Side-chain substitutions in a minibinder against a P-II family nitrogen regulator

Target, a P-II family nitrogen regulator from a Gammaproteobacteria bacterium: MADKENIMVFCKITAIIRPEKLEAVEDVLKQKKVRGMTVSKVKGFGEYANFYTSDWLCTHVRVEVFAEAERGEEYAAAIMQAAYTGVEGDGIVAVSPVQSVYHVRLQKKCDRQPC

Starting minibinder, 71 residues: GVRVEAELRGDVATLVIDRPDEDGRTRRYVVTVKFRRLDGEWIAGSMTNADPDVYEVILATVDELIERLNQ

The two are predicted to dock like this:
């Protein structure tokens, strides 16, 4: 088998969701044994922003997960379902290919799992 | 119109929303909101029984409660 450099082994799942769905998303990702996730507050407009506030500052959160590429669609679907309300402003979930992941503490390139 | 009563105890709020329908009857929604801190600020981290019919009312009430939590 030739080098695997042309095959994307990893992906990143990025979700912009309502804050009140954060716990549900955390729970489903923990159930699926995700190795790690990061959460931050975000500001924006459109489907993942709320224009009803007086300062129109975003009330959404961003969840990011690095994962094996073959799990990306599964994780995206789980997040989408967990974060669903049916009301305008539910947000989006995106899956992006990731060329390489490096482990800072171990000082090496990850080869099968991103964490 | 719509009446909202909210009780905040610690980081959990109970919202009772009474909404009149077209028949003059009142529908009651009882929503629980659990708050948590993220990046040094309060957010609503989960909600139960949050019916889409009253979702905008819930969010407006939650914004007011967050202001109280930041006192």
């Amino acid at each position: 088998m030739a080098d695997k450099e042309n095959i994307m082994v990893f992906c990143k799942i990025t979700a912009i969701i309502r804050p009140e769905k954060l716990e549900a998303v955390e729970d489903v990702l923990k159930q699926k044994k995700v190795r790690g996730m990061t959460v931050s507050k975000v500001k924006g407009f459109g489907e993942y922003a709320n224009f009803y506030t007086s300062d129109w500052l975003c009330t959404h959160v961003r969840v990011e997960v690095f994962a094996e590429a073959e799990r990306g669609e599964e994780y995206a679907a789980a997040i989408m379902q967990a974060a669903y309300t049916g009301v305008e402003g539910d947000g989006i979930v995106a899956v992006s290919p990731v060329q390489s992941v490096y482990h800072v503490r171990l000082q090496k390139k990850c080869d099968r799992q991103p964490c | 119109g719509v009446r909202v009563e909210a009780e905040l105890r610690g980081d959990v709020a109970t919202l009772v929303i009474d909404r009149p329908d077209e028949d003059g009857r009142t529908r009651r929604y009882v929503v629980t909101v659990k708050f948590r801190r993220l990046d040094g600020e309060w957010i609503a981290g989960s909600m139960t029984n949050a019916d889409p019919d009253v979702y905008e009312v819930i969010l407006a009430t939650v914004d007011e409660l967050i202001e109280r939590l930041n006192q």

The site on the target comprised a helical stretch from Pro19 to Glu26, the preceding Arg18, strand residues Val39 to Lys41 and Val61, and a loop from Tyr84 to Glu88. The binder met it with strands 3 and 4, two loops and helix 1. Nothing here was measured: every structure and outcome is a computed prediction. Each mutant was made from the best design so far, the incumbent, and compared with it.

1. With D39E/D63N, predicted affinity rose. The binder's loop residue Asp39 had hydrogen-bonded to the backbone of target Lys41, whereas the longer Glu39 lay against both Ser40 and Lys41. In the binder's helix, Asp63 had grazed target Thr53 and Asn63 found no steady partner; binder Ile43 also lost touch with Lys41. Glu39's reach may have helped, though neither substitution was tested alone. Both were carried forward.

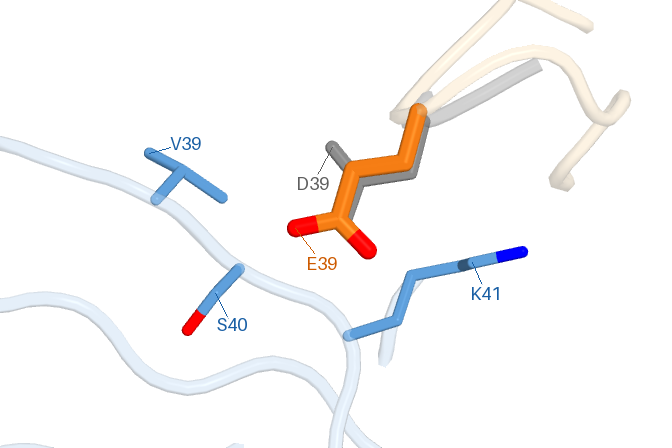
D39E beside target Val39, Ser40 and Lys41, with the old side chain gray, the new one orange and target residues blue. Only one of the repeated predictions is pictured each time, with dashes for its possible hydrogen bonds; the text follows the consensus of the predictions, so the two can differ.

2. P52R raised predicted affinity, and the mutant became the incumbent. Pro52, in a binder loop, had rested on target Val87, which Arg52 only brushed, while binder Ala44 gained packing against target Glu20. The contacts offer no clear explanation, although a positive charge might suit this acidic site.

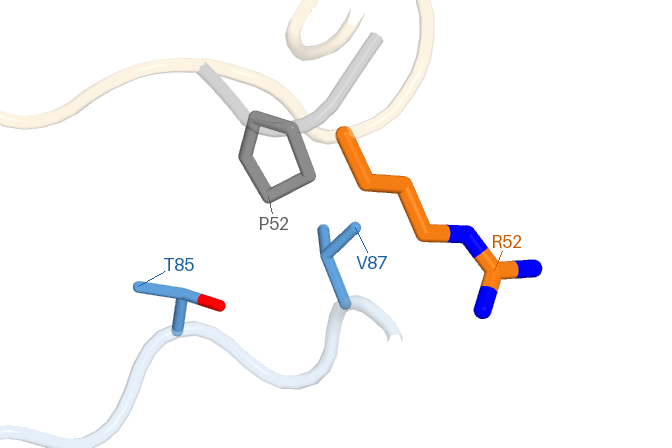
P52R near target Thr85 and Val87.

3. A44E caused a steep fall in predicted affinity. Ala44, on binder strand 4, had packed against target Glu20 and shared a backbone hydrogen bond with it. The mutant could not be placed on the target with confidence. A larger, acidic side chain probably suffered from both crowding and repulsion beside Glu20.

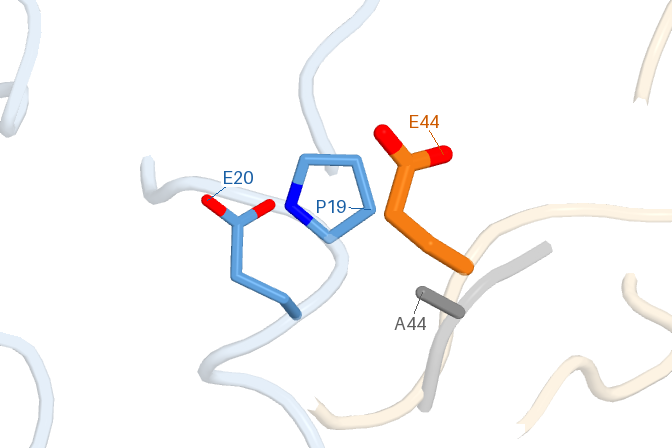
A44E beside target Pro19 and Glu20.

4. Predicted affinity fell with A44S/N63Q. Binder Ser44 packed on target Pro19, giving up alanine's backbone bond and packing with Glu20. Binder Asn63, which lay against target Leu57 in the incumbent's model, became a glutamine resting on Thr53. The lost backbone bond is a plausible cause, but the two effects were not separated.

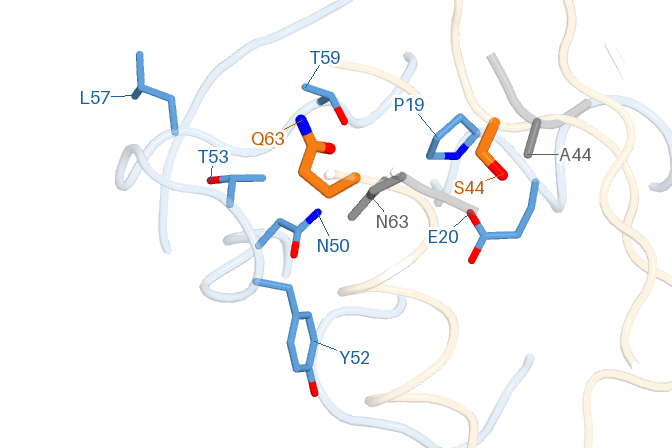
A44S/N63Q with target Pro19, Glu20, Thr53, Leu57 and neighbors.

5. For R36N/S46Y, predicted affinity fell sharply, and no reliable complex emerged. Arg36 on binder strand 3 had packed on target Leu22 and formed a salt bridge with Glu26, while Ser46 on strand 4 sat against target Glu23. Asparagine lacks arginine's reach and charge, and tyrosine needs far more room than serine; either could have been responsible.

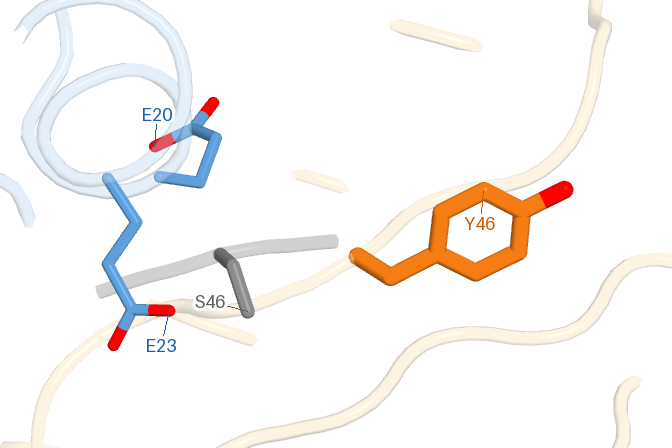
S46Y near target Glu20 and Glu23, with the mutant overlaid on the incumbent's pose.

6. R36Y/G45Y also brought a large drop in predicted affinity, leaving the binding arrangement uncertain. Tyrosine could not reproduce the salt bridge from binder Arg36 to target Glu26. The other ring replaced binder Gly45, whose backbone had hydrogen-bonded to that of target Glu23. Such close approach of two backbones may leave little space for bulk.

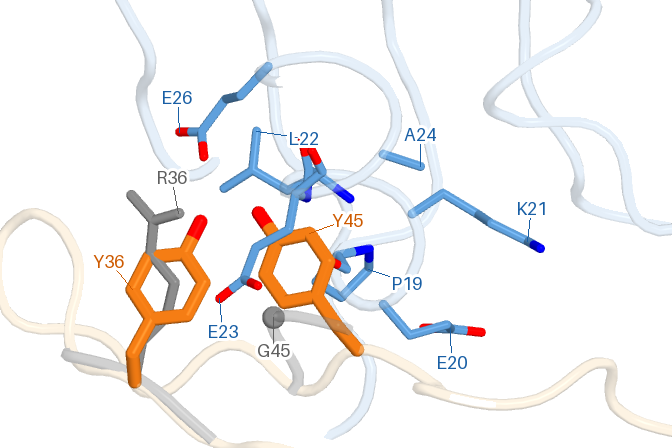
R36Y/G45Y along target Pro19 to Glu26, overlaid on the incumbent's pose.

7. Y55A/L59I, both in the binder's helix, lowered predicted affinity greatly and gave no dependable placement. Tyr55 had packed against target Arg18, Thr85 and Val87 and hydrogen-bonded to Glu20, whereas Leu59 had only skimmed Arg18 and Glu20. Removing the well-connected ring seems the likelier cause, although this pair could not establish that.

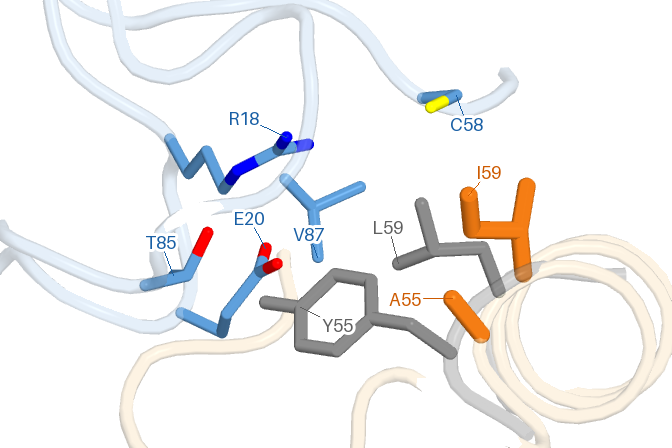
Y55A/L59I near target Arg18, Glu20, Thr85 and Val87, overlaid on the incumbent's pose.

8. Under K34E/E39M, predicted affinity declined. Lys34 on binder strand 3 made only slight contact with target Glu23 in the incumbent, but Glu34 put a like charge close to it. Binder Met39 kept glutamate's packing on target Ser40 and lost that on Lys41. Both substitutions plausibly worsened the match of charges.

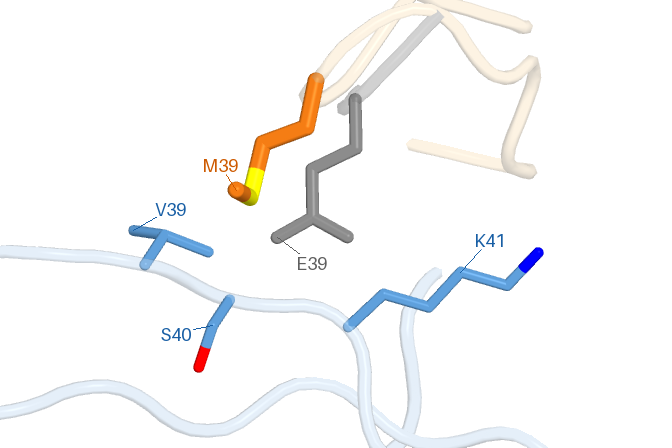
E39M beside target Val39, Ser40 and Lys41.

9. S46D lowered predicted affinity. Where binder Ser46 had packed on target Glu23, aspartate set one carboxylate near another. The backbone hydrogen bonds from binder Ala44 to Glu20 and from Gly45 to Glu23 both disappeared, suggesting that repulsion at one side chain had displaced the adjoining stretch of strand.

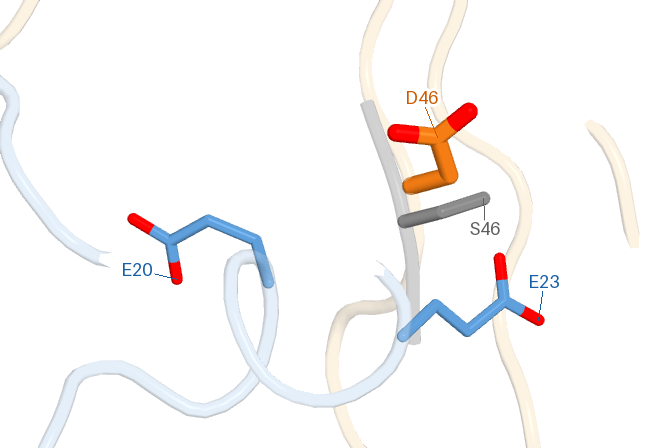
S46D near target Glu20 and Glu23.

10. Predicted affinity dropped steeply with G45S/S46A, for which no trustworthy complex was obtained. Binder Gly45 had bonded to the backbone of target Glu23, and Ser46 had packed against the same residue. The mutant added a small side chain at one position and removed a hydroxyl at the next. The contacts did not reveal why such modest changes cost so much.

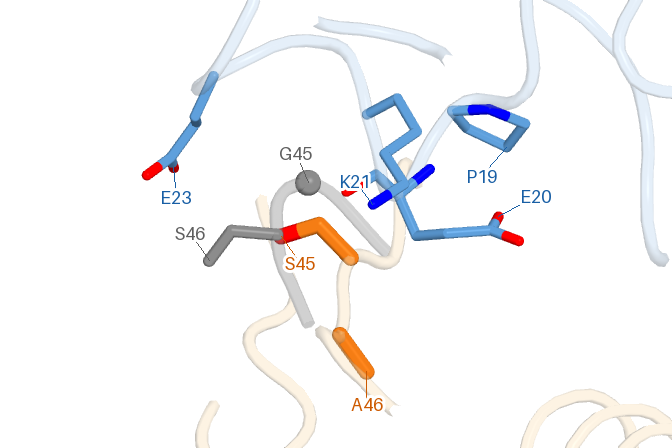
G45S/S46A near target Pro19, Glu20, Lys21 and Glu23, overlaid on the incumbent's pose.

11. Y55Q produced a large fall in predicted affinity, and the binder had no well-defined position. Glutamine can form hydrogen bonds, as binder Tyr55 had with target Glu20, but lacks the broad ring that lay against Arg18, Thr85 and Val87. This single substitution showed that Tyr55 mattered in its own right, probably through its shape as well as its hydroxyl.

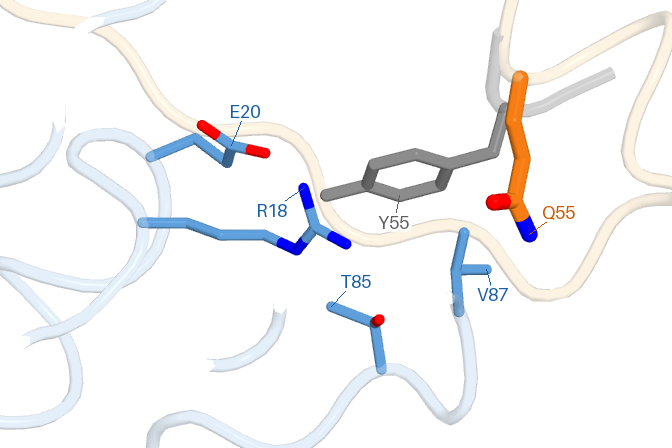
Y55Q among target Arg18, Glu20, Thr85 and Val87, overlaid on the incumbent's pose.

12. K34R/L38E cut predicted affinity severely and left the complex unresolved. Arginine preserved the charge of binder Lys34 near target Glu23. Glutamate was the more drastic change, since Leu38 on binder strand 3 had packed against target Val39 and Lys41. Burying a charge in place of leucine may have been costly, but its share was not isolated.

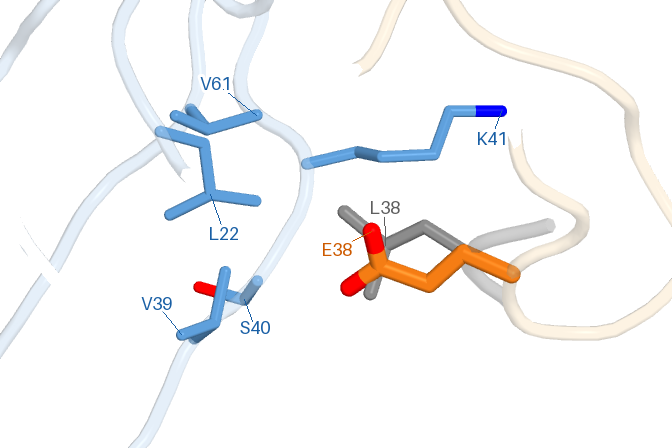
L38E near target Leu22, Val39, Ser40, Lys41 and Val61, overlaid on the incumbent's pose.

13. With E41A, predicted affinity fell a long way. Glu41 on binder strand 4 had formed a salt bridge with the target's Lys41, whereas alanine made only glancing contact with that lysine and Trp56. Binder Arg36 also came away from target Leu22. The charge pair probably helped hold this edge of the binder in place.

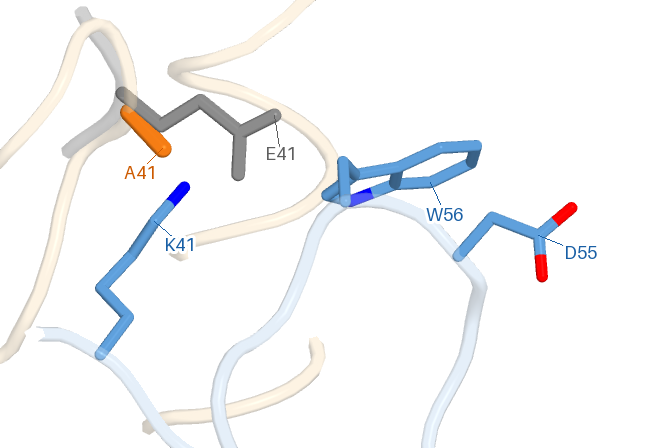
E41A near target Lys41, Asp55 and Trp56.

14. E41S/I43L likewise sent predicted affinity far down, with no convincing bound arrangement. Serine removed the charge that binder Glu41 had offered target Lys41, and leucine altered the branching of binder Ile43, which had rested on target Pro19. Given E41A, losing the salt bridge could suffice, so the effect of Leu43 remained unknown.

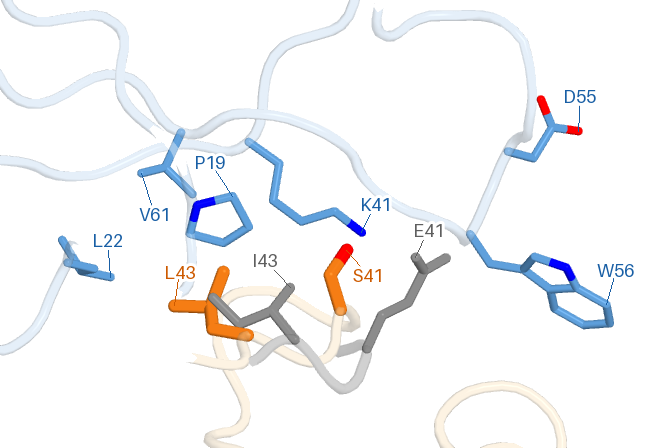
E41S/I43L near target Pro19, Leu22, Lys41 and Val61, overlaid on the incumbent's pose.

15. A large fall in predicted affinity followed G45H. Binder His45 retained glycine's backbone bond to target Glu23 and added packing against it, but neighboring Ala44 lost its packing on target Glu20. The ring may have disturbed the strand's close fit, although these small contact changes hardly account for the size of the loss.

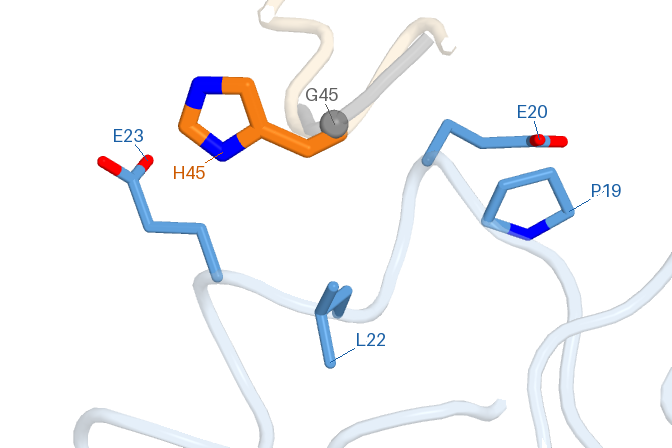
G45H beside target Pro19, Glu20, Leu22 and Glu23.

16. L59Y reduced predicted affinity sharply. Unlike the peripheral leucine, binder Tyr59 hydrogen-bonded to target Glu20 and packed on Glu20, Asn50 and Tyr52. Binder Tyr55 also gained contact with target Tyr52, but lost its packing on Arg18 and its bond to Glu20, and binder Ala44 no longer packed on Glu20. The new ring apparently made its contacts at the expense of more valuable ones.

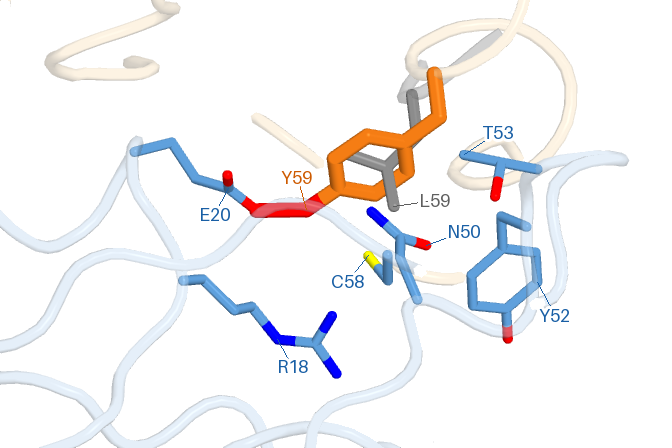
L59Y among target Arg18, Glu20, Asn50 and Tyr52.

17. Predicted affinity was far lower for E39M/E41N. Binder Met39 again touched target Ser40 without reaching Lys41, and binder Asn41 replaced the salt bridge to that lysine with a hydrogen bond. Binder Arg36 lost target Leu22, as with E41A. A neutral polar partner seemed insufficient, though Met39 may have contributed.

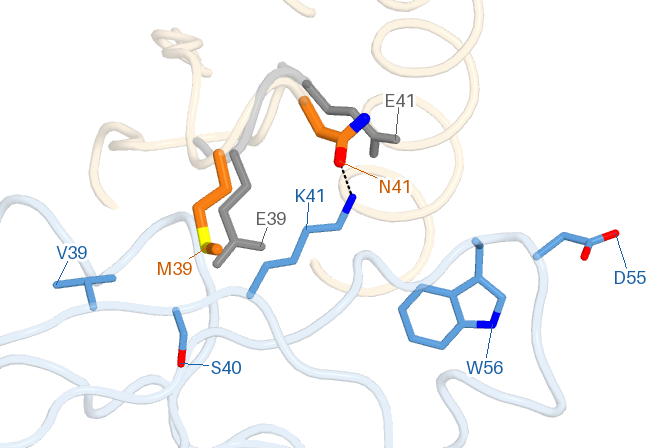
E39M/E41N near target Val39, Ser40, Lys41 and Trp56.

18. A44K/N63W led to a steep fall in predicted affinity and no credible placement. Binder Ala44 had fitted closely against target Glu20, and Asn63 against Leu57; both replacements were much larger. Lysine's charge complements Glu20, so this result, together with A44E, hinted at limited room at position 44. The tryptophan could also have been responsible.

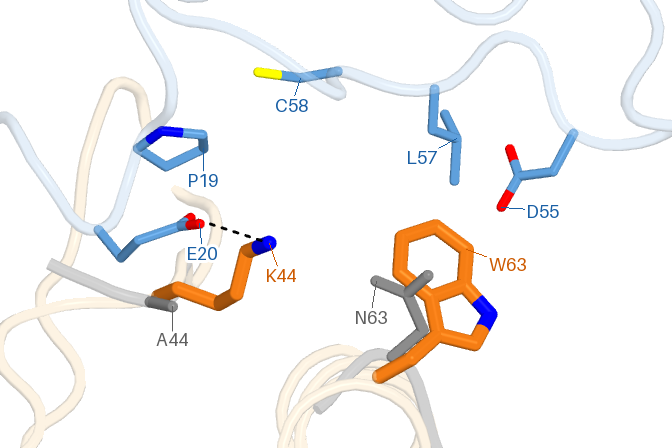
A44K/N63W near target Pro19, Glu20, Asp55 and Leu57.

19. With G45S/E56R, predicted affinity rose, and both substitutions were kept. Binder Ser45 preserved the backbone bond to target Glu23. In the binder's helix, Glu56 had lacked a steady partner, while Arg56 lightly touched target Glu88. Binder Arg52 gained packing on target Gly86, and Arg36 lost Leu22. Reversing the charge near Glu88 may have helped, but neither substitution was isolated. Ser45 was evidently acceptable here, so its earlier pairing with Ala46 may have mattered.

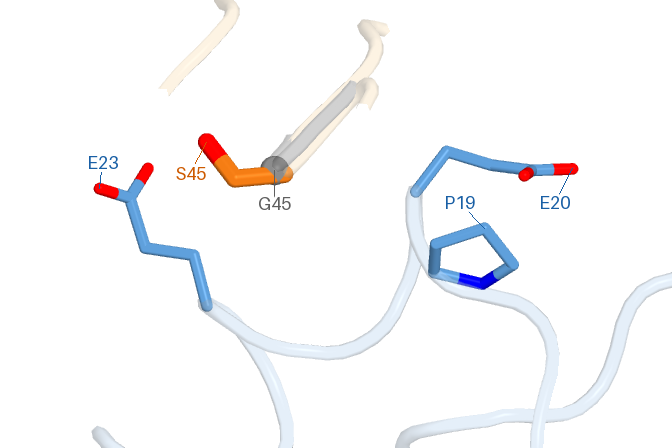
G45S beside target Pro19, Glu20 and Glu23.

The best design overall carried D39E/G45S/P52R/E56R/D63N, with a confidently modelled interface and predicted affinity far above that of the start.

Final sequence: GVRVEAELRGDVATLVIDRPDEDGRTRRYVVTVKFRRLEGEWIASSMTNADRDVYRVILATVNELIERLNQ

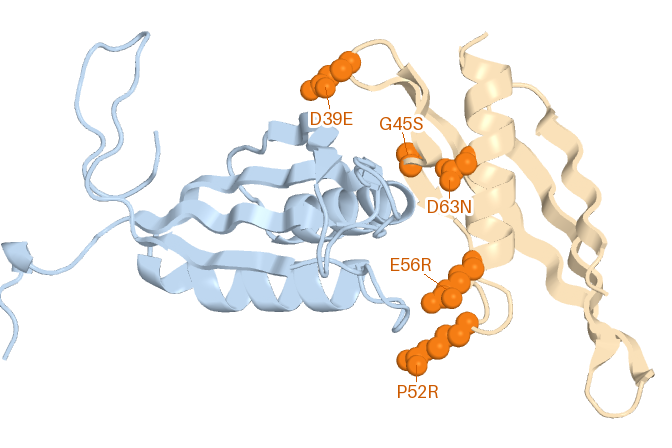
The final complex, with the target pale blue, the binder pale orange and side chains that differ from the start as orange spheres.

For this target, the predictions favored small residues at binder positions 44 to 46, where strand 4 made backbone bonds to target Glu20 and Glu23: alanine at 44, glycine or serine at 45, and serine at 46. Alongside them, binder Ile43, Met47 and Leu38 supplied nonpolar packing on target Pro19, Glu20 and Val39, respectively, though none was tested alone. The clearest side-chain preferences were tyrosine at 55, against target Arg18, Glu20, Thr85 and Val87, and glutamate at 41, paired with target Lys41 and flanked by binder Glu39.

Elsewhere the predictions favored positive charge. In the final model, binder Lys34 formed a salt bridge with target Glu23, Arg36 did so with Glu23 and Glu26, and Arg52 hydrogen-bonded to target Tyr84 while packing on Gly86 and Val87. They disfavored acids near target Glu20 and Glu23, bulk at binder positions 44 and 45, neutral replacements for Glu41, and a ring at 59 that displaced the contacts of Tyr55.